# Side chains at the interface of a glyoxalase minibinder

The target is a glyoxalase from Actinomycetes.

Target sequence: MSSELRPKLLVSDADSAIDFYTQALGAELILRIADDHGVVNHAELTLDSVVFALAQSVEEWGWNDPESVGGSPVLIMLTVSDPDATVGHMVKHGAELVIPVDNRPYGKRQGRVKDPFGHLWVISGEPR

Starting binder: SSEREAREKILITLLKFLFNALREAKNEGDQERMREIRRAVRKIKRKTDSPRVQDVARAVLDAL

Structure prediction before any mutation:
């Protein structure tokens, strides 16, 4: 038996976030659930074998996006084949470069970006 | 088949209705209503043989 972890990213504008993750990361939207007002309460995206979720923030439920609380308490590590290309695509689509991609002393090539919705990503891969 | 697709559409439409009811119950703090709606969604999930309907039902149960 193995565990599965599926984070649900809270964002200020879920449809814009879906567009960003599909364009910048190559994720594929596989499920979208919205209410009668168009508010997306649950969406699921795949990236290779990884599934993650996202939803529009709802203050009444304590579902707060990083911008509304002044930061993110989570760093999301994404391992990719080409961290330079992935960071470049994210920045092209509006992410903020926080730490440039470089070889790290612990044997990985990593960069850090803040996406347009305030979530922090460590984009990791193998050295060149 | 087109008959399987039509049945899936009906069930997904019902799940969307149940999701809207679930969200309304959550906004009102009506925990008993939420439990009743979740029970109905779980019944749909157990009875269907459609993987797509099963996934939508699971997502409704996970969404709130």
């Amino acid at each position: 038996m193995s565990s599965e972890l599926r984070p649900k990213l809270l964002v200020s504008d879920a449809d814009s976030a879906i567009d960003f993750y599909t364009q910048a990361l190559g994720a594929e939207l596989i499920l979208r659930i919205a209410d009668d007002h168009g508010v997306v309460n649950h969406a699921e995206l795949t990236l290779d074998s990884v599934v993650f979720a996202l939803a529009q923030s709802v203050e009444e439920w304590g579902w707060n996006d990083p911008e509304s609380v002044g930061g993110s308490p989570v760093l999301i590590m994404l391992t990719v084949s080409d961290p330079d290309a992935t960071v470049g695509h994210m920045v092209k689509h509006g992410a903020e470069l926080v730490i440039p991609v470089d070889n790290r002393p612990y044997g990985k090539r990593q960069g850090r970006v803040k996406d347009p919705f305030g979530h922090l990503w460590v984009i990791s891969g193998e050295p060149r | 088949s087109s008959e399987r697709e039509a049945r899936e559409k009906i069930l997904i439409t019902l799940l969307k209705f149940l999701f809207n009811a679930l969200r309304e119950a959550k906004n009102e703090g009506d925990q008993e209503r939420m439990r009743e709606i979740r029970r109905a969604v779980r019944k749909i999930k157990r009875k269907t043989d459609s993987p797509r309907v099963q996934d939508v039902a699971r997502a409704v149960l996970d969404a709130l």

All structures and binding outcomes here are computer predictions, not measurements.

## Helix 1 and the binder's C-terminal end

Binder A21, in helix 1, makes no lasting contact with the target. Would A21M leave the binder worse or better at holding the target than the starting design, our reference?

Result: Neither, in the prediction. Methionine also stays clear of the target, which probably explains why, and the edit is not kept.

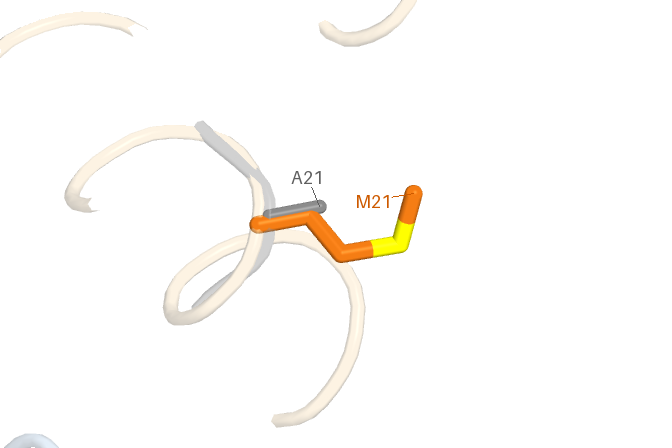
A21M, with no target residue near enough to draw; close-ups show old side chains in gray, new ones in orange and target residues in blue. Each close-up shows one of several predicted models, with close polar atoms joined by dashes; only those that persist from model to model count as bonds in the text.

Binder F19 rests against target I33 and N41, and the binder's last residue, L64, against target W61. Is F19L with L64F enhancing, neutral or detrimental?

Result: Detrimental to predicted affinity. The candidate has no reliable placement on the target, so contacts cannot tell us which edit is responsible.

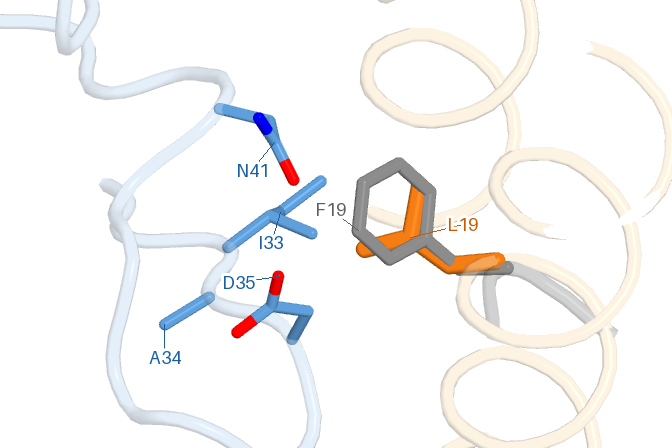
F19L laid onto the reference pose, beside target I33, A34, D35 and N41.

Binder R23 forms a salt bridge with target D35 and touches target W61, while binder R58 pairs with target E44 near the like-charged target R6. Does binding survive R23E and R58D, with F19H beside target I33?

Result: No, predicted binding is impaired. No trustworthy pose emerges, but carboxylates facing two acidic target residues would plausibly be repelled.

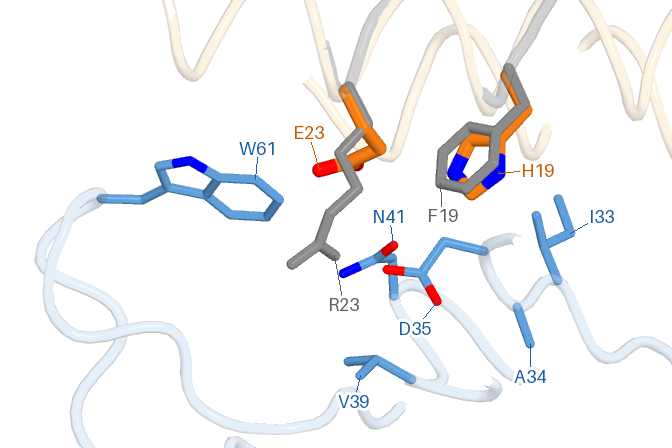
F19H and R23E laid onto the reference pose, near target I33, D35, N41 and W61.

Binder V60 only grazes target I33, and L64 lies against target W61. Does V60M with L64W impair binding?

Result: Yes, modelled binding weakens, and the placement is uncertain. Both candidates with an aromatic residue at binder position 64 fare worse, though neither tests it alone.

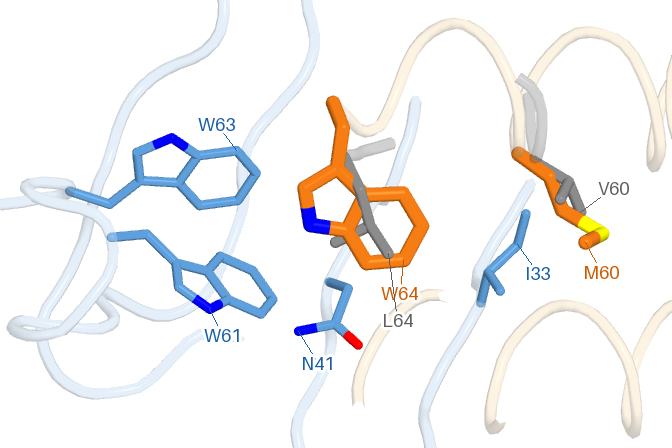
V60M and L64W, with target I33, N41, W61 and W63.

R23I removes the charge that pairs with target D35, and L64E adds one beside target W61. Would this candidate bind better or worse?

Result: Neither, by prediction, so the starting design remains the reference. Both new side chains touch target W61. Binder A63 loses its hold on target K8 and H42, while binder F19, N20 and A59 gain contacts that may compensate. The salt bridge appears dispensable.

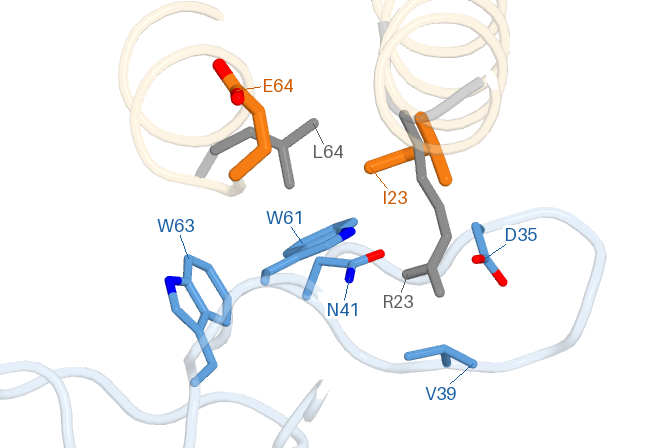
R23I and L64E, with target D35, N41, W61 and W63.

## Helix 3 and the target's strands

Binder D55 just brushes target L31, and binder A6 has no stable partner on the target. How would you classify A6R with D55Y: enhancing, neutral or detrimental?

Result: Enhancing for predicted affinity, and both edits enter the reference. Y55 lies against target I30 and L31 and hydrogen-bonds to target E44. A ring tipped with a hydroxyl suits nonpolar side chains bordered by an acid, making D55Y the likelier contributor, although it is not tested alone.

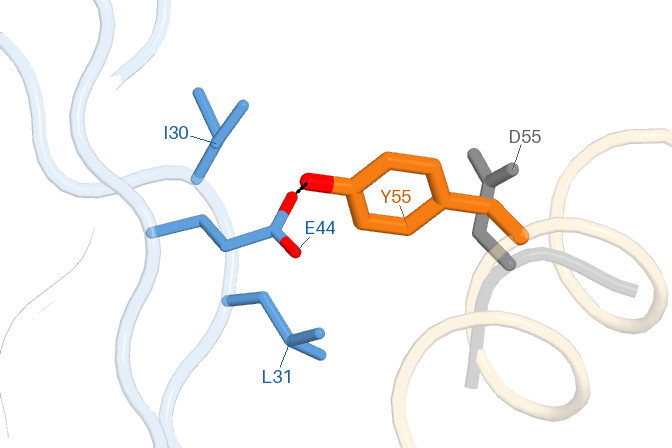
D55Y, with target I30, L31 and E44.

Binder K26 leans on target W61, and binder A59 lightly touches target L31, H42 and E44. Does K26M with A59H leave binding intact?

Result: No, computed binding falls sharply, with no dependable pose. Histidine may be too bulky for alanine's space, but K26M could also contribute.

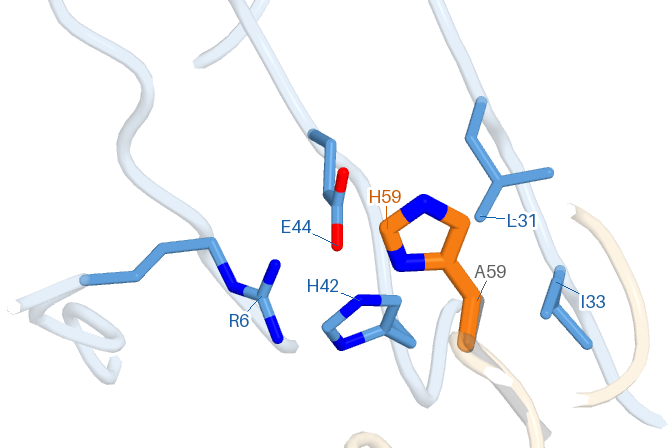
A59H, with target R6, L31, I33, H42 and E44.

## Helix 1 beside target N41 and W61

Binder R23 still pairs with target D35 and rests on target W61. Does R23Y impair binding?

Result: No, it greatly improves predicted binding and joins the reference. Y23 hydrogen-bonds to the backbone of target N41 and nestles against target N41, V58 and W61. Binder K16 now reaches target I33 and the backbone of target R32, and F19 reaches target H42, though A63 lets go of target K8 and H42. The ring seems to seat helix 1 better along the target's strands.

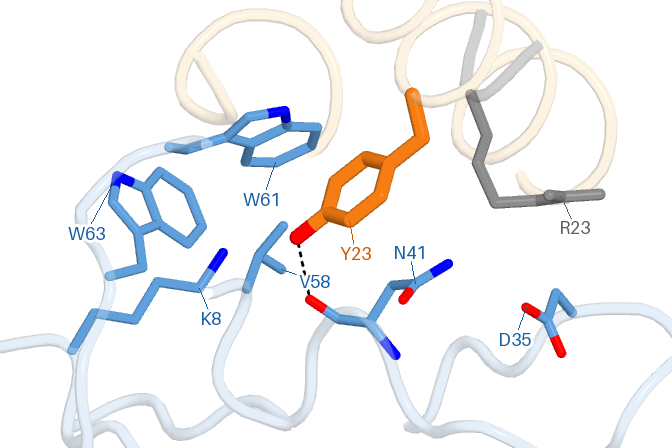
R23Y, with target D35, N41, V58 and W61.

Y23R takes that ring away from target N41, and Y55F removes the hydroxyl bonded to target E44. Would the pair weaken the binder's grip on the target or strengthen it?

Result: The predicted grip is far weaker. F55 still touches target I30, but the contacts that binder K16 and F19 have just gained disappear. Reversing R23Y could explain this by itself, so the hydroxyl's worth remains unclear.

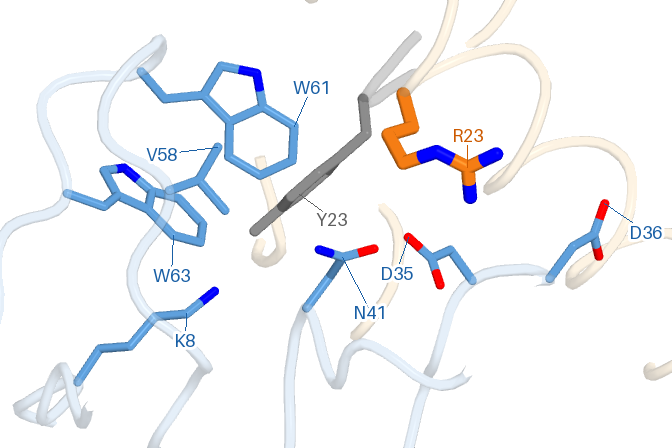
Y23R, with target D35, D36, N41, V58 and W61.

Now Y23R comes with R58K, which keeps a positive charge near target R6. Is the effect enhancing, neutral or detrimental?

Result: Strongly detrimental to computed affinity. The candidate finds no convincing pose, and the lost tyrosine is a likelier cause than the conservative lysine edit.

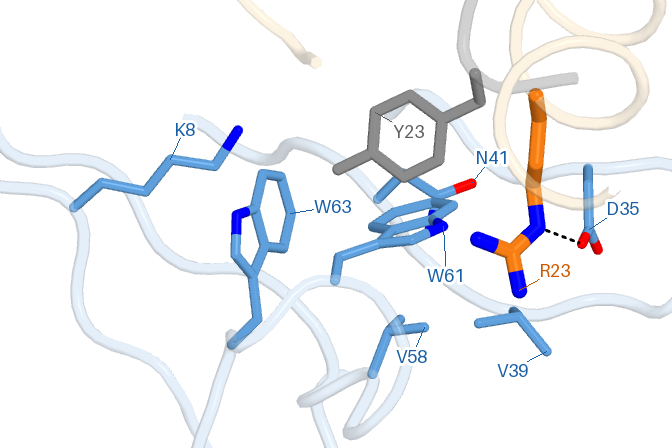
Y23R, with target D35, V39, N41, V58 and W61.

Binder Y23, K26 and N27 all touch target W61, and N27 also hydrogen-bonds to it. Do Y23T, K26E and N27D together leave binding intact?

Result: No, predicted binding is severely impaired, and the pose is unresolved. Changing three neighbours of the tryptophan probably dismantles the packing around it.

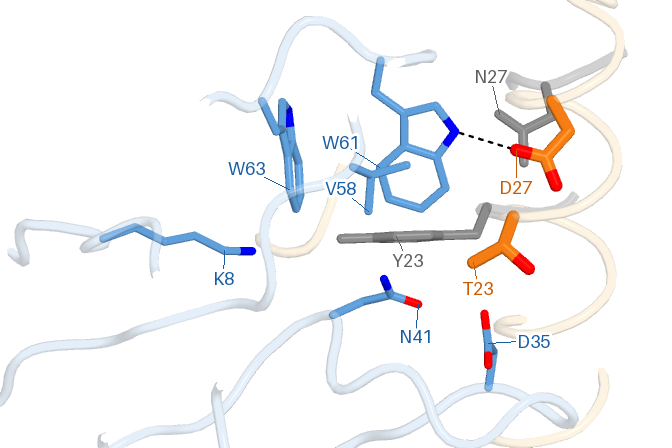
Y23T and N27D, with target D35, N41, V58 and W61.

## The nonpolar patch at target L31 and I33

Binder V56 sits against target L31. Does V56Q impair binding?

Result: Yes, modelled binding is much weaker. Glutamine only skims target L31 and I33, binder K16 loses its contacts, and F19 leaves target H42. New polar contacts elsewhere do not make up for it, suggesting that this spot needs a compact, nonpolar side chain.

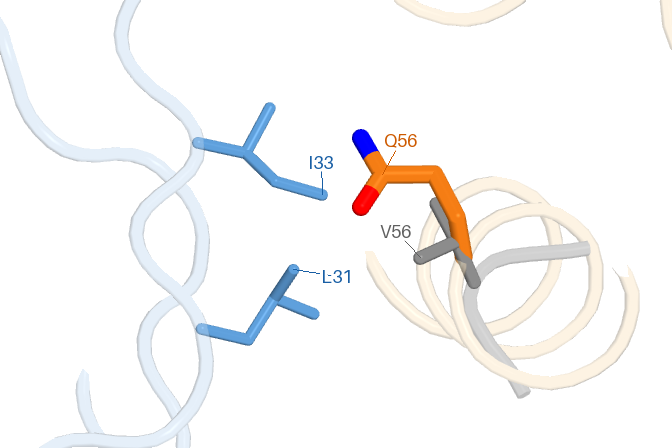
V56Q, with target L31 and I33.

Binder F19 touches target I33, N41 and H42, while L64 touches target W61 and W63. With F19M and L64R, would the binder be worse at holding the target, or better?

Result: Much worse, as computed. M19 no longer meets target N41, R64 only grazes target W63, and binder V56 leaves target L31. Poorer packing from either edit could be responsible.

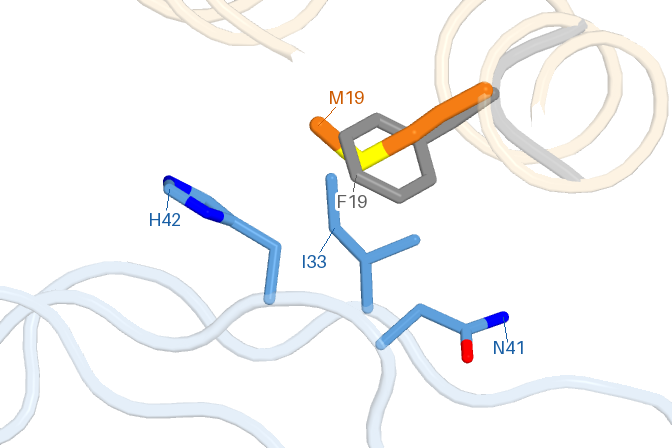
F19M, with target I33, N41 and H42.

## Helix 1 and the positions beyond the interface

Binder N27 touches and hydrogen-bonds to target W61, whereas binder A21 and K43 have no regular target contact. Are A21M, N27S and K43E together enhancing, neutral or detrimental?

Result: Enhancing for predicted affinity, and all three are carried forward. S27 hardly reaches target W61, yet binder R52 gains a hydrogen bond to the backbone of target I30, and A63 regains target K8 and H42. A21M alone is neutral in the starting design, and the edited residues' own contacts do not explain the gain.

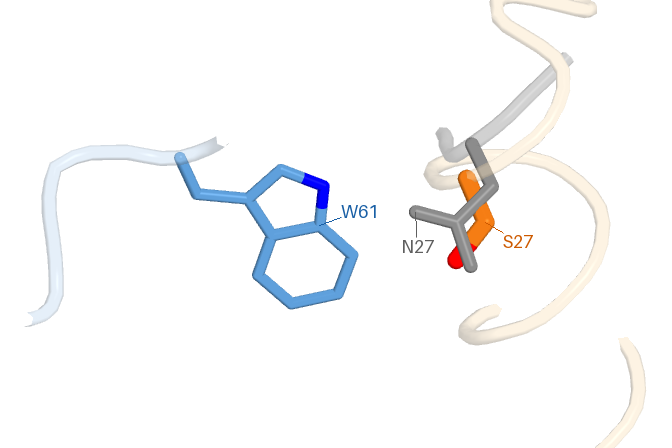
N27S, with target W61.

In this reference, Y23 hydrogen-bonds to target N41 and lies against target N41 and W61. Does Y23L leave binding intact?

Result: No, predicted binding drops steeply. Leucine touches target D35, N41 and W61, but the hydrogen bond is gone, as are binder K16's contacts and F19's contact with target H42. Nonpolar bulk alone seems insufficient.

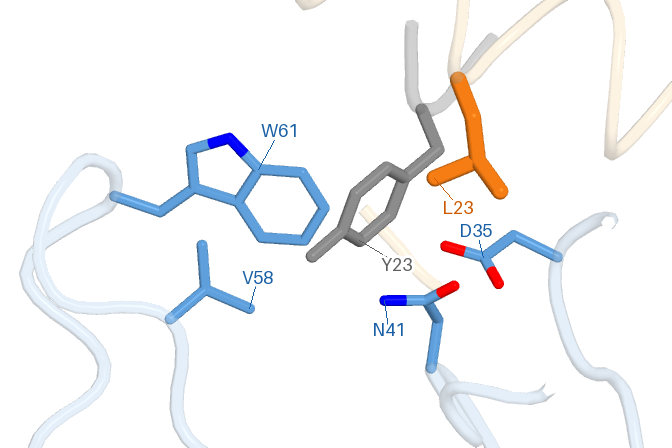
Y23L, with target D35, N41, V58 and W61.

Binder I10, E28 and Q31 make no persistent contact with the target. Do I10A, E28K and Q31K impair binding?

Result: No, modelled binding is about the same, and the reference stands. The new residues also stay off the target, which may be why the added positive charge matters little.

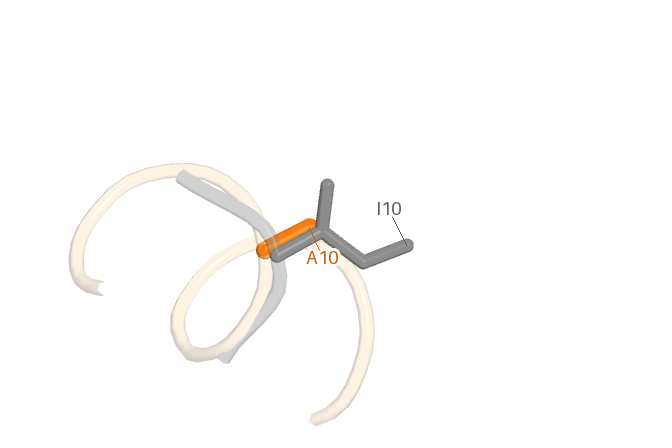
I10A, with no target residue near enough to draw.

Y23R replaces the tyrosine bonded to target N41, while M21L and R38K alter binder positions outside the interface. Would this candidate bind better or worse?

Result: Far worse, by prediction. R23 does hydrogen-bond to target N41, but binder K16 again disengages and F19 leaves target H42. A hydrogen bond without the ring is apparently not enough either.

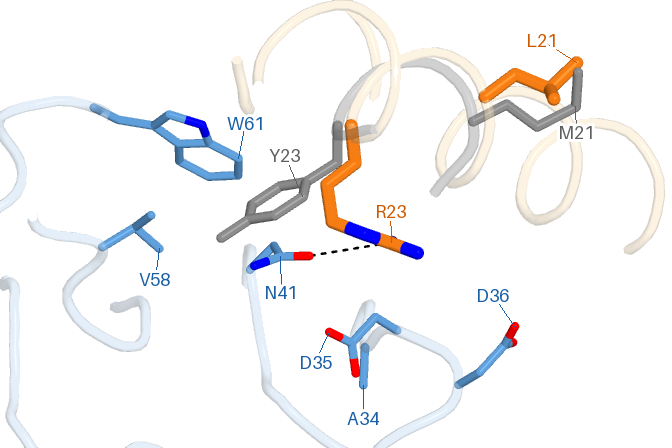
Y23R and M21L, with target D35, N41, V58 and W61.

Neither I10 nor T13 of the binder consistently touches the target. Is I10A with T13A enhancing, neutral or detrimental?

Result: Neutral for predicted affinity, probably because neither alanine engages the target either. The edits are not kept.

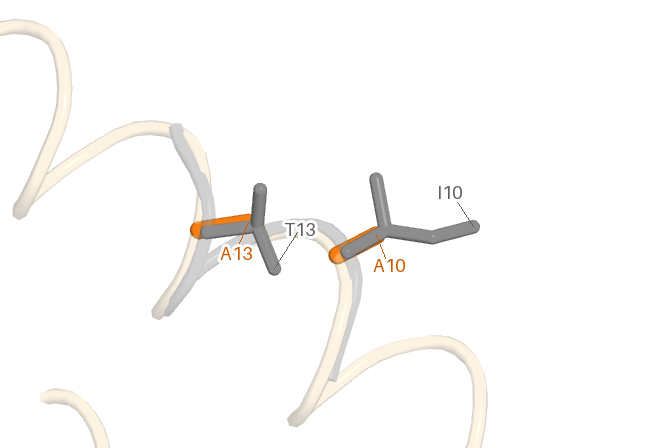
I10A and T13A, with no target residue near enough to draw.

## The interface as a whole

The best design carries A6R, A21M, R23Y, N27S, K43E and D55Y, and is predicted to bind far better than the start.

Final binder: SSERERREKILITLLKFLFNMLYEAKSEGDQERMREIRRAVREIKRKTDSPRVQYVARAVLDAL

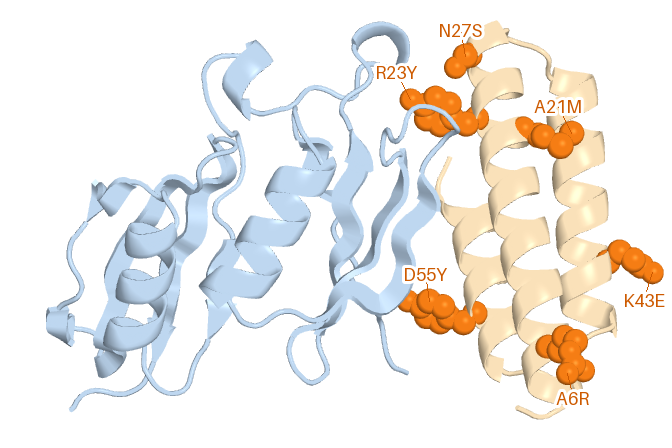
The final complex, with the target pale blue, the binder pale orange and side chains that differ from the start as orange spheres.

What does this target want from a binder? On helix 1, the predictions most clearly favor tyrosine at position 23, combining a ring against target W61 with a hydrogen bond to target N41. They also favor keeping F19 against target I33, N41 and H42. Binder K16 and N20 add hydrogen bonds to the target's backbone, and K26 flanks target W61.

On helix 3, they favor a compact, nonpolar residue at 56 against target L31, and probably tyrosine at 55, spanning target I30 and E44. Evidence from combined edits also supports a small residue at 59 and, at the chain's end, leucine at 64 beside target W61 and W63.

The predictions argue against arginine or leucine at binder position 23, glutamine at 56 and, less certainly, several acidic residues placed near target D35, E44 or W61. Binder positions 10, 13, 21, 28 and 31 appear more forgiving.